Substitutions in a minibinder against a Protochlamydia pentapeptide repeat protein

The target is a pentapeptide repeat protein from Protochlamydia: MFNSQTSRLLEMNFFKCEKTFFSANFKNCLLQYCNFLDLNMKSSSFNGSKLKDSHFTNTTLKSADFSGVDLSGAIFHNCDLCNADFSSSTQCDIDPKSNKIEKAKFSFAEASGLLHAFDITIV

The starting minibinder is: NRLYRQLREESRRKSPGTVLTFESDDDDDDDDEAVEFILTFLEGIDVENAKVKVTKTTDPENKTVTYNLSIESGESSINIKLTVPLP

Backbone model:
Amino acid sequence: MFNSQTSRLLEMNFFKCEKTFFSANFKNCLLQYCNFLDLNMKSSSFNGSKLKDSHFTNTTLKSADFSGVDLSGAIFHNCDLCNADFSSSTQCDIDPKSNKIEKAKFSFAEASGLLHAFDITIV
Amino acid sequence: NRLYRQLREESRRKSPGTVLTFESDDDDDDDDEAVEFILTFLEGIDVENAKVKVTKTTDPENKTVTYNLSIESGESSINIKLTVPLP
């Protein structure tokens, strides 16, 4: 059941400002069409959120918490996702050729999404 | 304080159940980019019956100012920290 009191962010753009440190944590939010560009978001949390059609580009997400996140339409390009937690996430379709994923946690069921990058058929 | 006045104006545009507070450890002028970011962010989020807290904390040892923006609405929450250098 959807809660009408869920915080929603639509088409927000986040990028690094010179000489400014920025960090953000989102819990149970809807982030639709949001962009995160050239950011240091190490250990940031998106727990329970939805990243509908949102993009992360050139962003450090080491040890970030994506557990319980709906990743539908989310795109990660040239990101550092080492040690990130994708357990209990859904719609995980991360390209391991363009992102660093060493030691990242995936459920067995979601790990198959990594193989989409290689255009193979799994039977 | 300019940030306080602008936050009061933004608070009046939100739903009647939304409460906004501002706490600052100084009364010096605020960084223009930080003010613009905070106000733009608050305008762009869609929340109802939220508790919004904006806290300004000066760190003289590291010569920085940190703005903490905390929004809680139902089971959702947002925490943003923006740290800028002192002049």

All structures and binding effects here are computed, not measured.

The first mutant carries Gly44→Asp and Asn79→Ser, which together do essentially nothing to predicted binding. In binder helix 2, Asp44 rests against the target's Met12, which glycine only grazed. In binder strand 4, Ser79 keeps the hydrogen bond to target Asn25, unsurprisingly for a bond that joins two backbones. The starting design remains the running best.

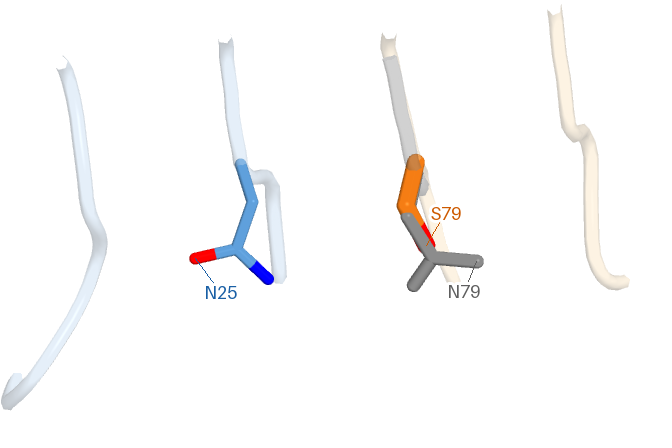
Asn79→Ser beside target Asn25, with the old side chain in gray, the new one in orange and the target in blue. Only one of the repeated predictions is pictured each time, with dashes for its possible hydrogen bonds; the text goes by what most predictions agree on, which may be fewer bonds.

Given Ile45→Tyr and Val84→Ile, the model expects about the same binding. In the binder loop after helix 2, Tyr45 trades isoleucine's contact with target Leu9 for a hydrogen bond to target Ser7, while Ile84 meets target Thr20 as valine did. Contacts come and go elsewhere, with binder Asp46 losing its backbone bond to target Arg8, so gains and losses may cancel. Neither substitution is kept.

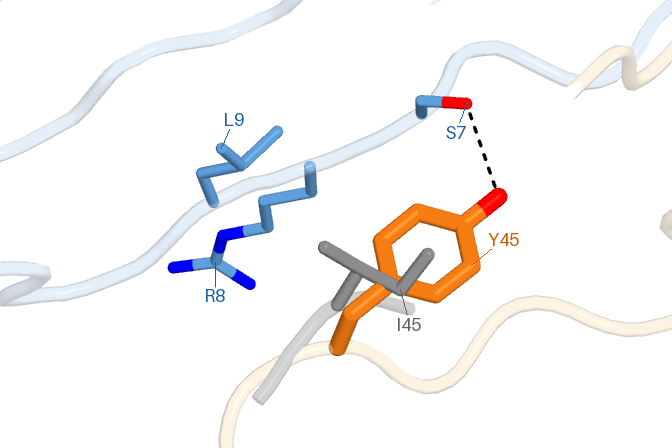
Ile45→Tyr with target Ser7, Arg8 and Leu9.

As a result of Ser76→Asp and Ser77→Trp, both in strand 4, predicted affinity decreases. Binder Ser76 hydrogen-bonds to the backbone and side chain of target Ser7. Aspartate has no hydroxyl to donate and loses those bonds, a plausible cause of the drop. Trp77 keeps its backbone bond and lies across target Asn25 and Lys27, but the added contact does not rescue the pair, which is discarded.

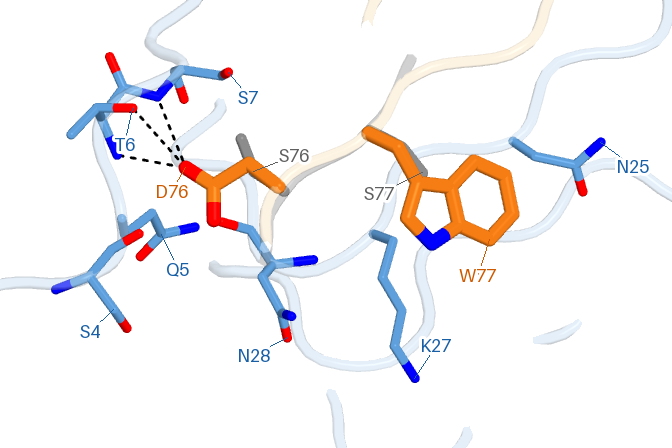
Ser76→Asp and Ser77→Trp among target residues including Ser7, Asn25, Lys27 and Asn28.

Evaluating Gly44→Asn with Thr83→Glu suggests better predicted binding. Asn44 settles against target Met12, as does binder Thr40 a helical turn away. In strand 4, Glu83 retains the backbone bond to target Phe21 and now also leans on that residue, perhaps through the methylenes of its longer side chain. Either substitution could be responsible, and both enter the running best.

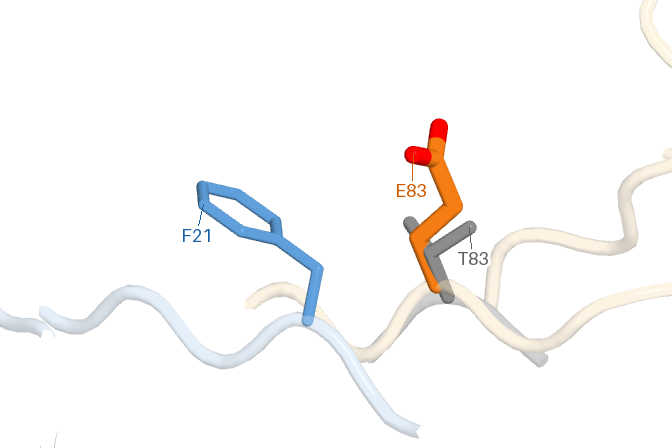
Thr83→Glu next to target Phe21.

Relative to that new running best, Asn44→Thr with Val84→Thr makes essentially no difference to computed binding. Thr44 still reaches target Met12, so that contact does not require asparagine. Thr84, a polar counterpart of valine, largely lets go of target Thr20 with no evident net cost. The binder keeps Asn44 and Val84.

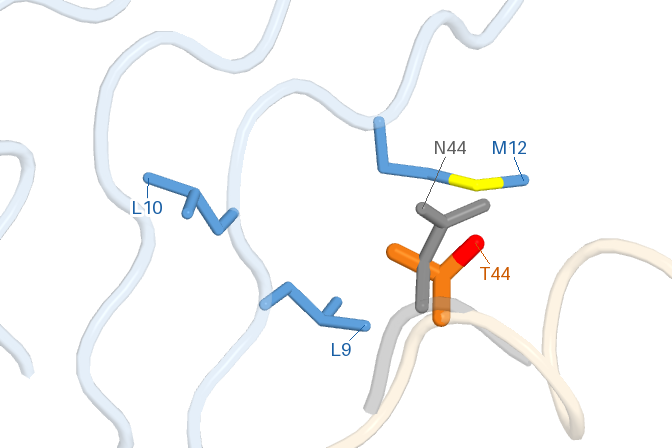
Asn44→Thr with target Leu9, Leu10 and Met12.

With Glu48→Asp and Asn79→Tyr, the model expects unaltered binding. Binder loop position 48 has no persistent target contact with either acid. Tyr79 makes the same backbone bond to target Asn25, and its ring finds no additional partner. The running best stands.

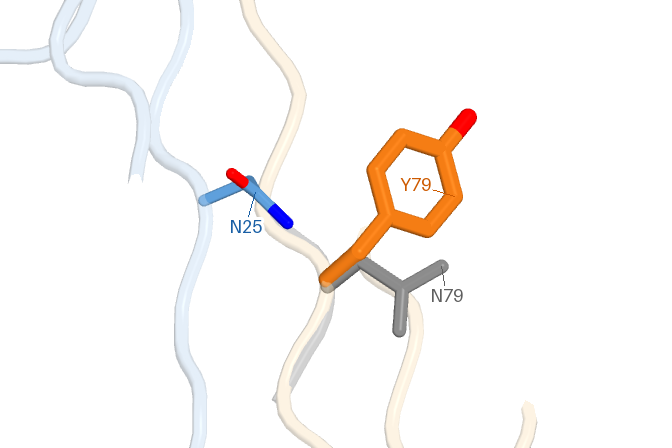
Asn79→Tyr beside target Asn25.

Following Ile45→Leu and Ser73→Gln, predicted affinity increases. In binder strand 3, serine hardly reached the target, whereas the longer Gln73 lies against target Gln5 and hydrogen-bonds to the backbone of target Thr6. Leu45 only brushes the target, like isoleucine in the preceding running best, but its neighbor Asp46 gains a salt bridge to target Arg8. Moving the side-chain branch away from the backbone may let the loop settle differently, though this mutant cannot separate the two effects. Both substitutions are carried forward.

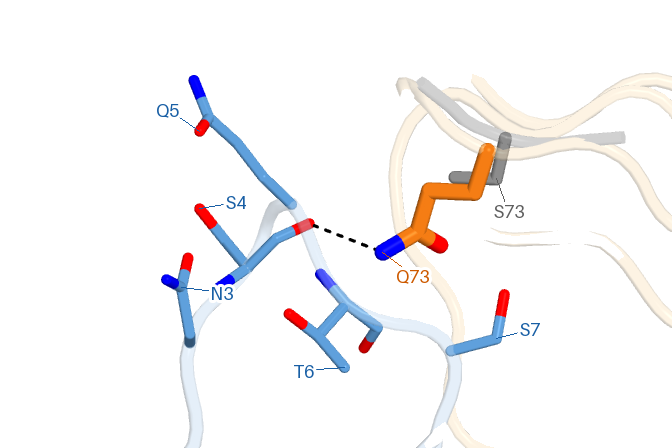
Ser73→Gln along the target stretch from Asn3 to Ser7.

Modelling Asn79→Asp with Glu83→Val suggests unchanged binding. Asp79 preserves the backbone bond to target Asn25, and Val83 both bonds to and rests on target Phe21, as glutamate does. I would infer that position 83 has no particular need for a negative charge. Neither substitution is adopted.

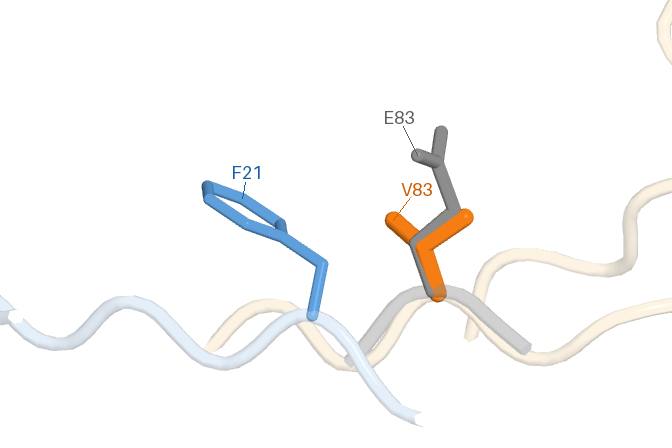
Glu83→Val next to target Phe21.

Pairing Glu83→Val with Pro85→Leu does essentially nothing to predicted binding. Val83 again maintains the contacts with target Phe21. Leu85, which has the backbone NH that proline lacks, adds a main-chain hydrogen bond with target Lys19. Binder Leu82 loses touch with target Thr20, however, possibly offsetting the gain. The running best is unchanged.

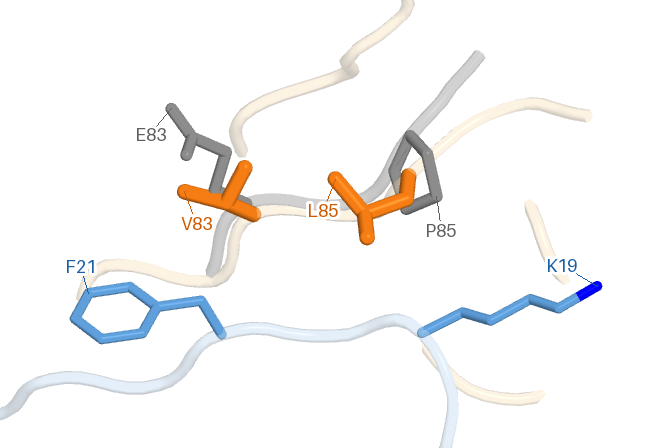
Glu83→Val and Pro85→Leu with target Lys19 and Phe21.

Given Tyr4→Glu and Glu75→Asp, expected binding stays about level. Position 4, in binder helix 1, makes no lasting contact before or after. Loop position 75 bonds to target Asn28 through its own backbone, and shortening the side chain leaves that intact. Binder Ser76 rearranges its contacts with target Ser7 and Asn28 but stays engaged with both. This pair is not kept.

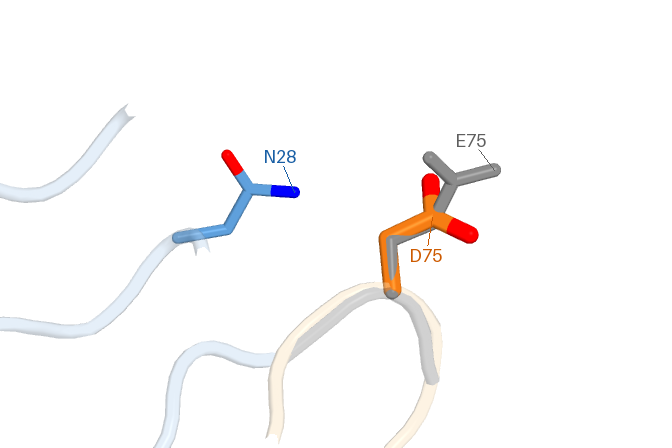
Glu75→Asp beside target Asn28.

As a result of Leu45→Ile and Glu48→Arg, computed affinity falls. Ile45 makes firmer contact with target Leu9, but binder Phe37 and Thr40 come off target Met12, and binder Asn44 loses the backbone bond it has with target Leu10 in the running best. Arg48 gives up only a glancing contact with target Ser4. The cost may therefore lie in how helix 2 sits, and the binder retains Leu45 and Glu48.

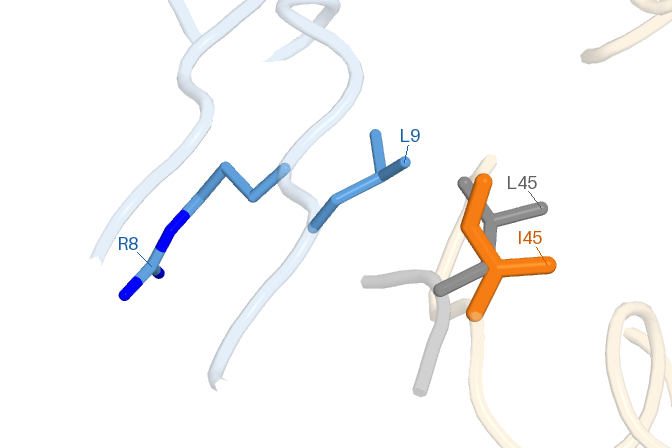
Leu45→Ile with target Arg8 and Leu9.

The calculation for Phe41→Met with Gln73→Val suggests far poorer binding. Val73 still touches target Gln5, but lacks a side-chain amide and loses the hydrogen bond to target Thr6. In helix 2, Met41 keeps contact with target Leu9 and Met12 and adds target Phe14, although a flexible chain may fill this hydrophobic patch less well than a ring. The contacts alone do not explain so large a drop. Both substitutions are discarded.

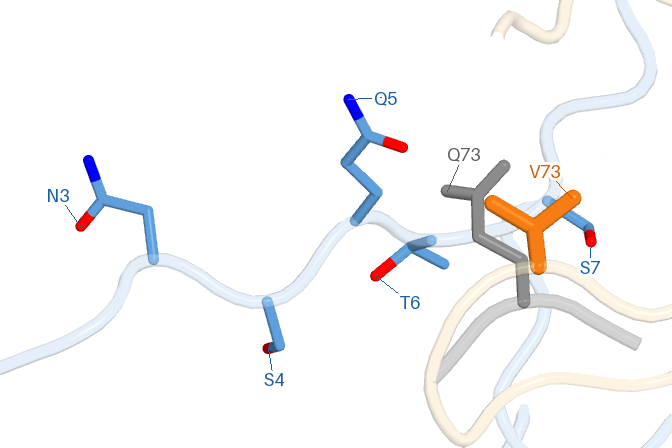
Gln73→Val along target residues Asn3 to Ser7.

The effect of Asn44→Gly with Glu75→Asn is to reduce predicted binding. Asn75 keeps the bond to target Asn28, which points suspicion at position 44. Gly44 loses the backbone bond to target Leu10 and most of the contact with target Met12. Binder Phe37 and Thr40 also leave that methionine, and the salt bridge from binder Asp46 to target Arg8 goes. Glycine's flexibility may loosen the end of the helix, and the running best stays as it is.

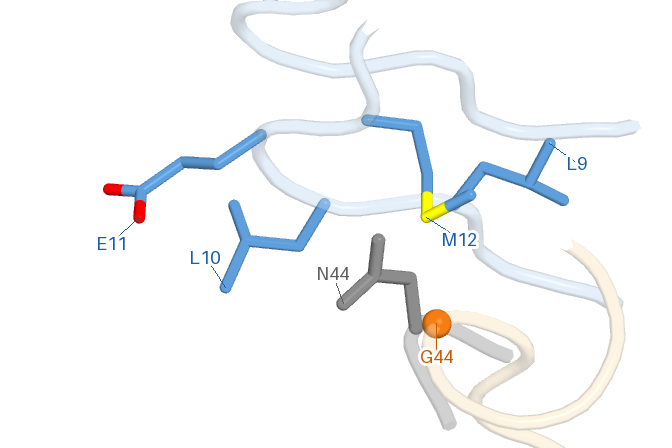
Asn44→Gly with target Leu9, Leu10, Glu11 and Met12.

Given Leu45→Ile and Glu83→Thr, the model expects diminished binding. Thr83 keeps its backbone bond to target Phe21 but no longer rests against that residue. Ile45 again engages target Leu9, while binder Gln73 switches its hydrogen bond from target Thr6 to Ser7. Both mutants that restore Ile45 fare worse, which hints that leucine suits this loop, though neither isolates it. Leu45 and Glu83 stay.

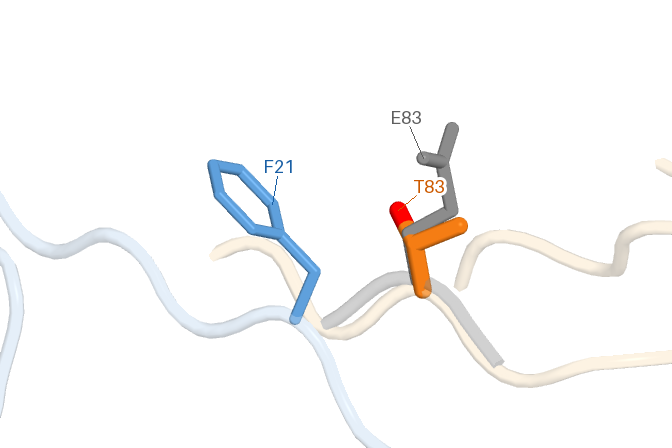
Glu83→Thr next to target Phe21.

With Ser76→His and Asn79→Asp, predicted affinity drops sharply. Asp79 keeps its backbone bond and was tolerated earlier, so histidine is the likelier cause. His76 touches target Thr6, Ser7 and Asn28 and hydrogen-bonds to Ser7, yet loses serine's bonds to the target backbone at Ser7 and Asn28. Binder Gln73 also slips off target Gln5. The ring may be too bulky for a site that suits a small hydroxyl, and the pair is dropped.

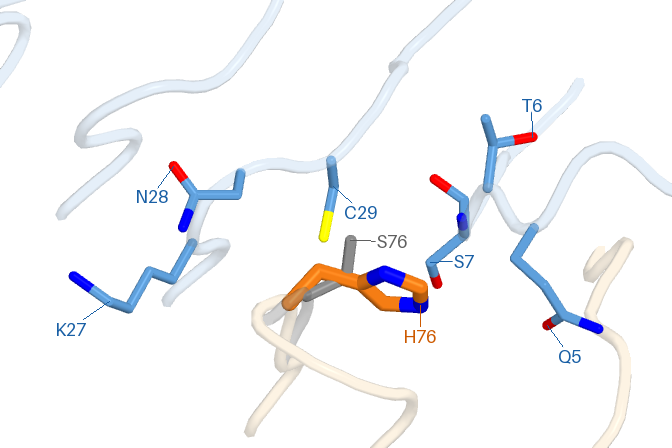
Ser76→His among target residues including Thr6, Ser7 and Asn28.

Modelling Leu45→Trp with Ile80→Ala suggests much poorer binding. Trp45 reaches target Ser7, Leu9, Phe26 and Cys29, but binder helix 2 loses contacts with target Leu9, Leu10 and Met12, as if wedged aside. In strand 4, Ala80 still meets target Ala24 but falls short of target Phe22, probably leaving a hydrophobic gap. Either change could account for the loss, and neither is kept.

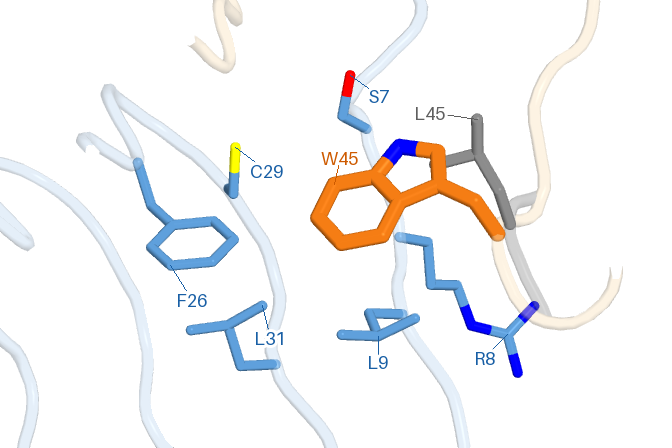
Leu45→Trp among target residues including Ser7, Leu9, Phe26 and Cys29.

The best design overall carries Gly44→Asn, Ile45→Leu, Ser73→Gln and Thr83→Glu, has a confidently modelled interface, and is predicted to bind better than the start: NRLYRQLREESRRKSPGTVLTFESDDDDDDDDEAVEFILTFLENLDVENAKVKVTKTTDPENKTVTYNLSIEQGESSINIKLEVPLP

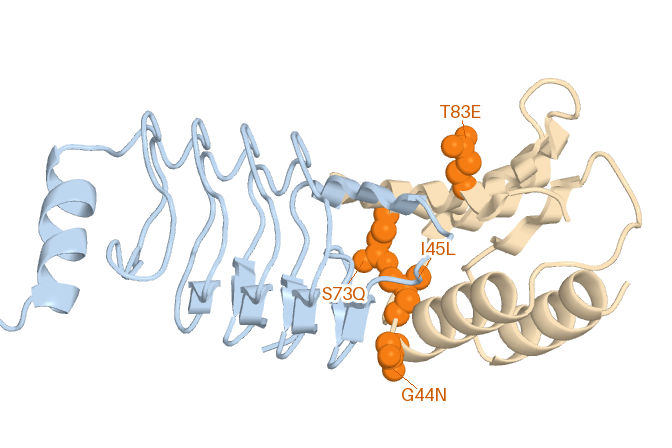
The final complex, with the target in pale blue, the binder in pale orange and the side chains that differ from the start as orange spheres.

Against this target, the predictions favor a binder strand that pairs backbone to backbone, with binder positions 77, 79, 81 and 83 meeting target Lys27, Asn25, Ser23 and Phe21. Position 79 accepts varied side chains, while 83 seems best served by one that also rests on Phe21, such as glutamate or valine. Between these, binder Ile78, Ile80 and Leu82 supply hydrophobic bulk around target Phe26 and Phe22. From helix 2, binder Phe37 and Phe41 cover target Leu9, Met12 and Phe14, helped by asparagine or threonine at 44.

Along the target stretch from Gln5 to Arg8, the predictions favor polar partners: a small hydroxyl at binder position 76, a long amide at 73, and Asp46 facing the arginine with leucine beside it at 45. They disfavor aspartate or histidine at 76, glycine at 44, a return to isoleucine at 45, and the pairs Met41 with Val73 and Trp45 with Ala80. Since every mutant changes two positions, these single-residue preferences are inferences. Extra contact from a large ring brings no predicted gain in any of these mutants, so preserving the existing hydrogen bonds and hydrophobic fit looks the better course.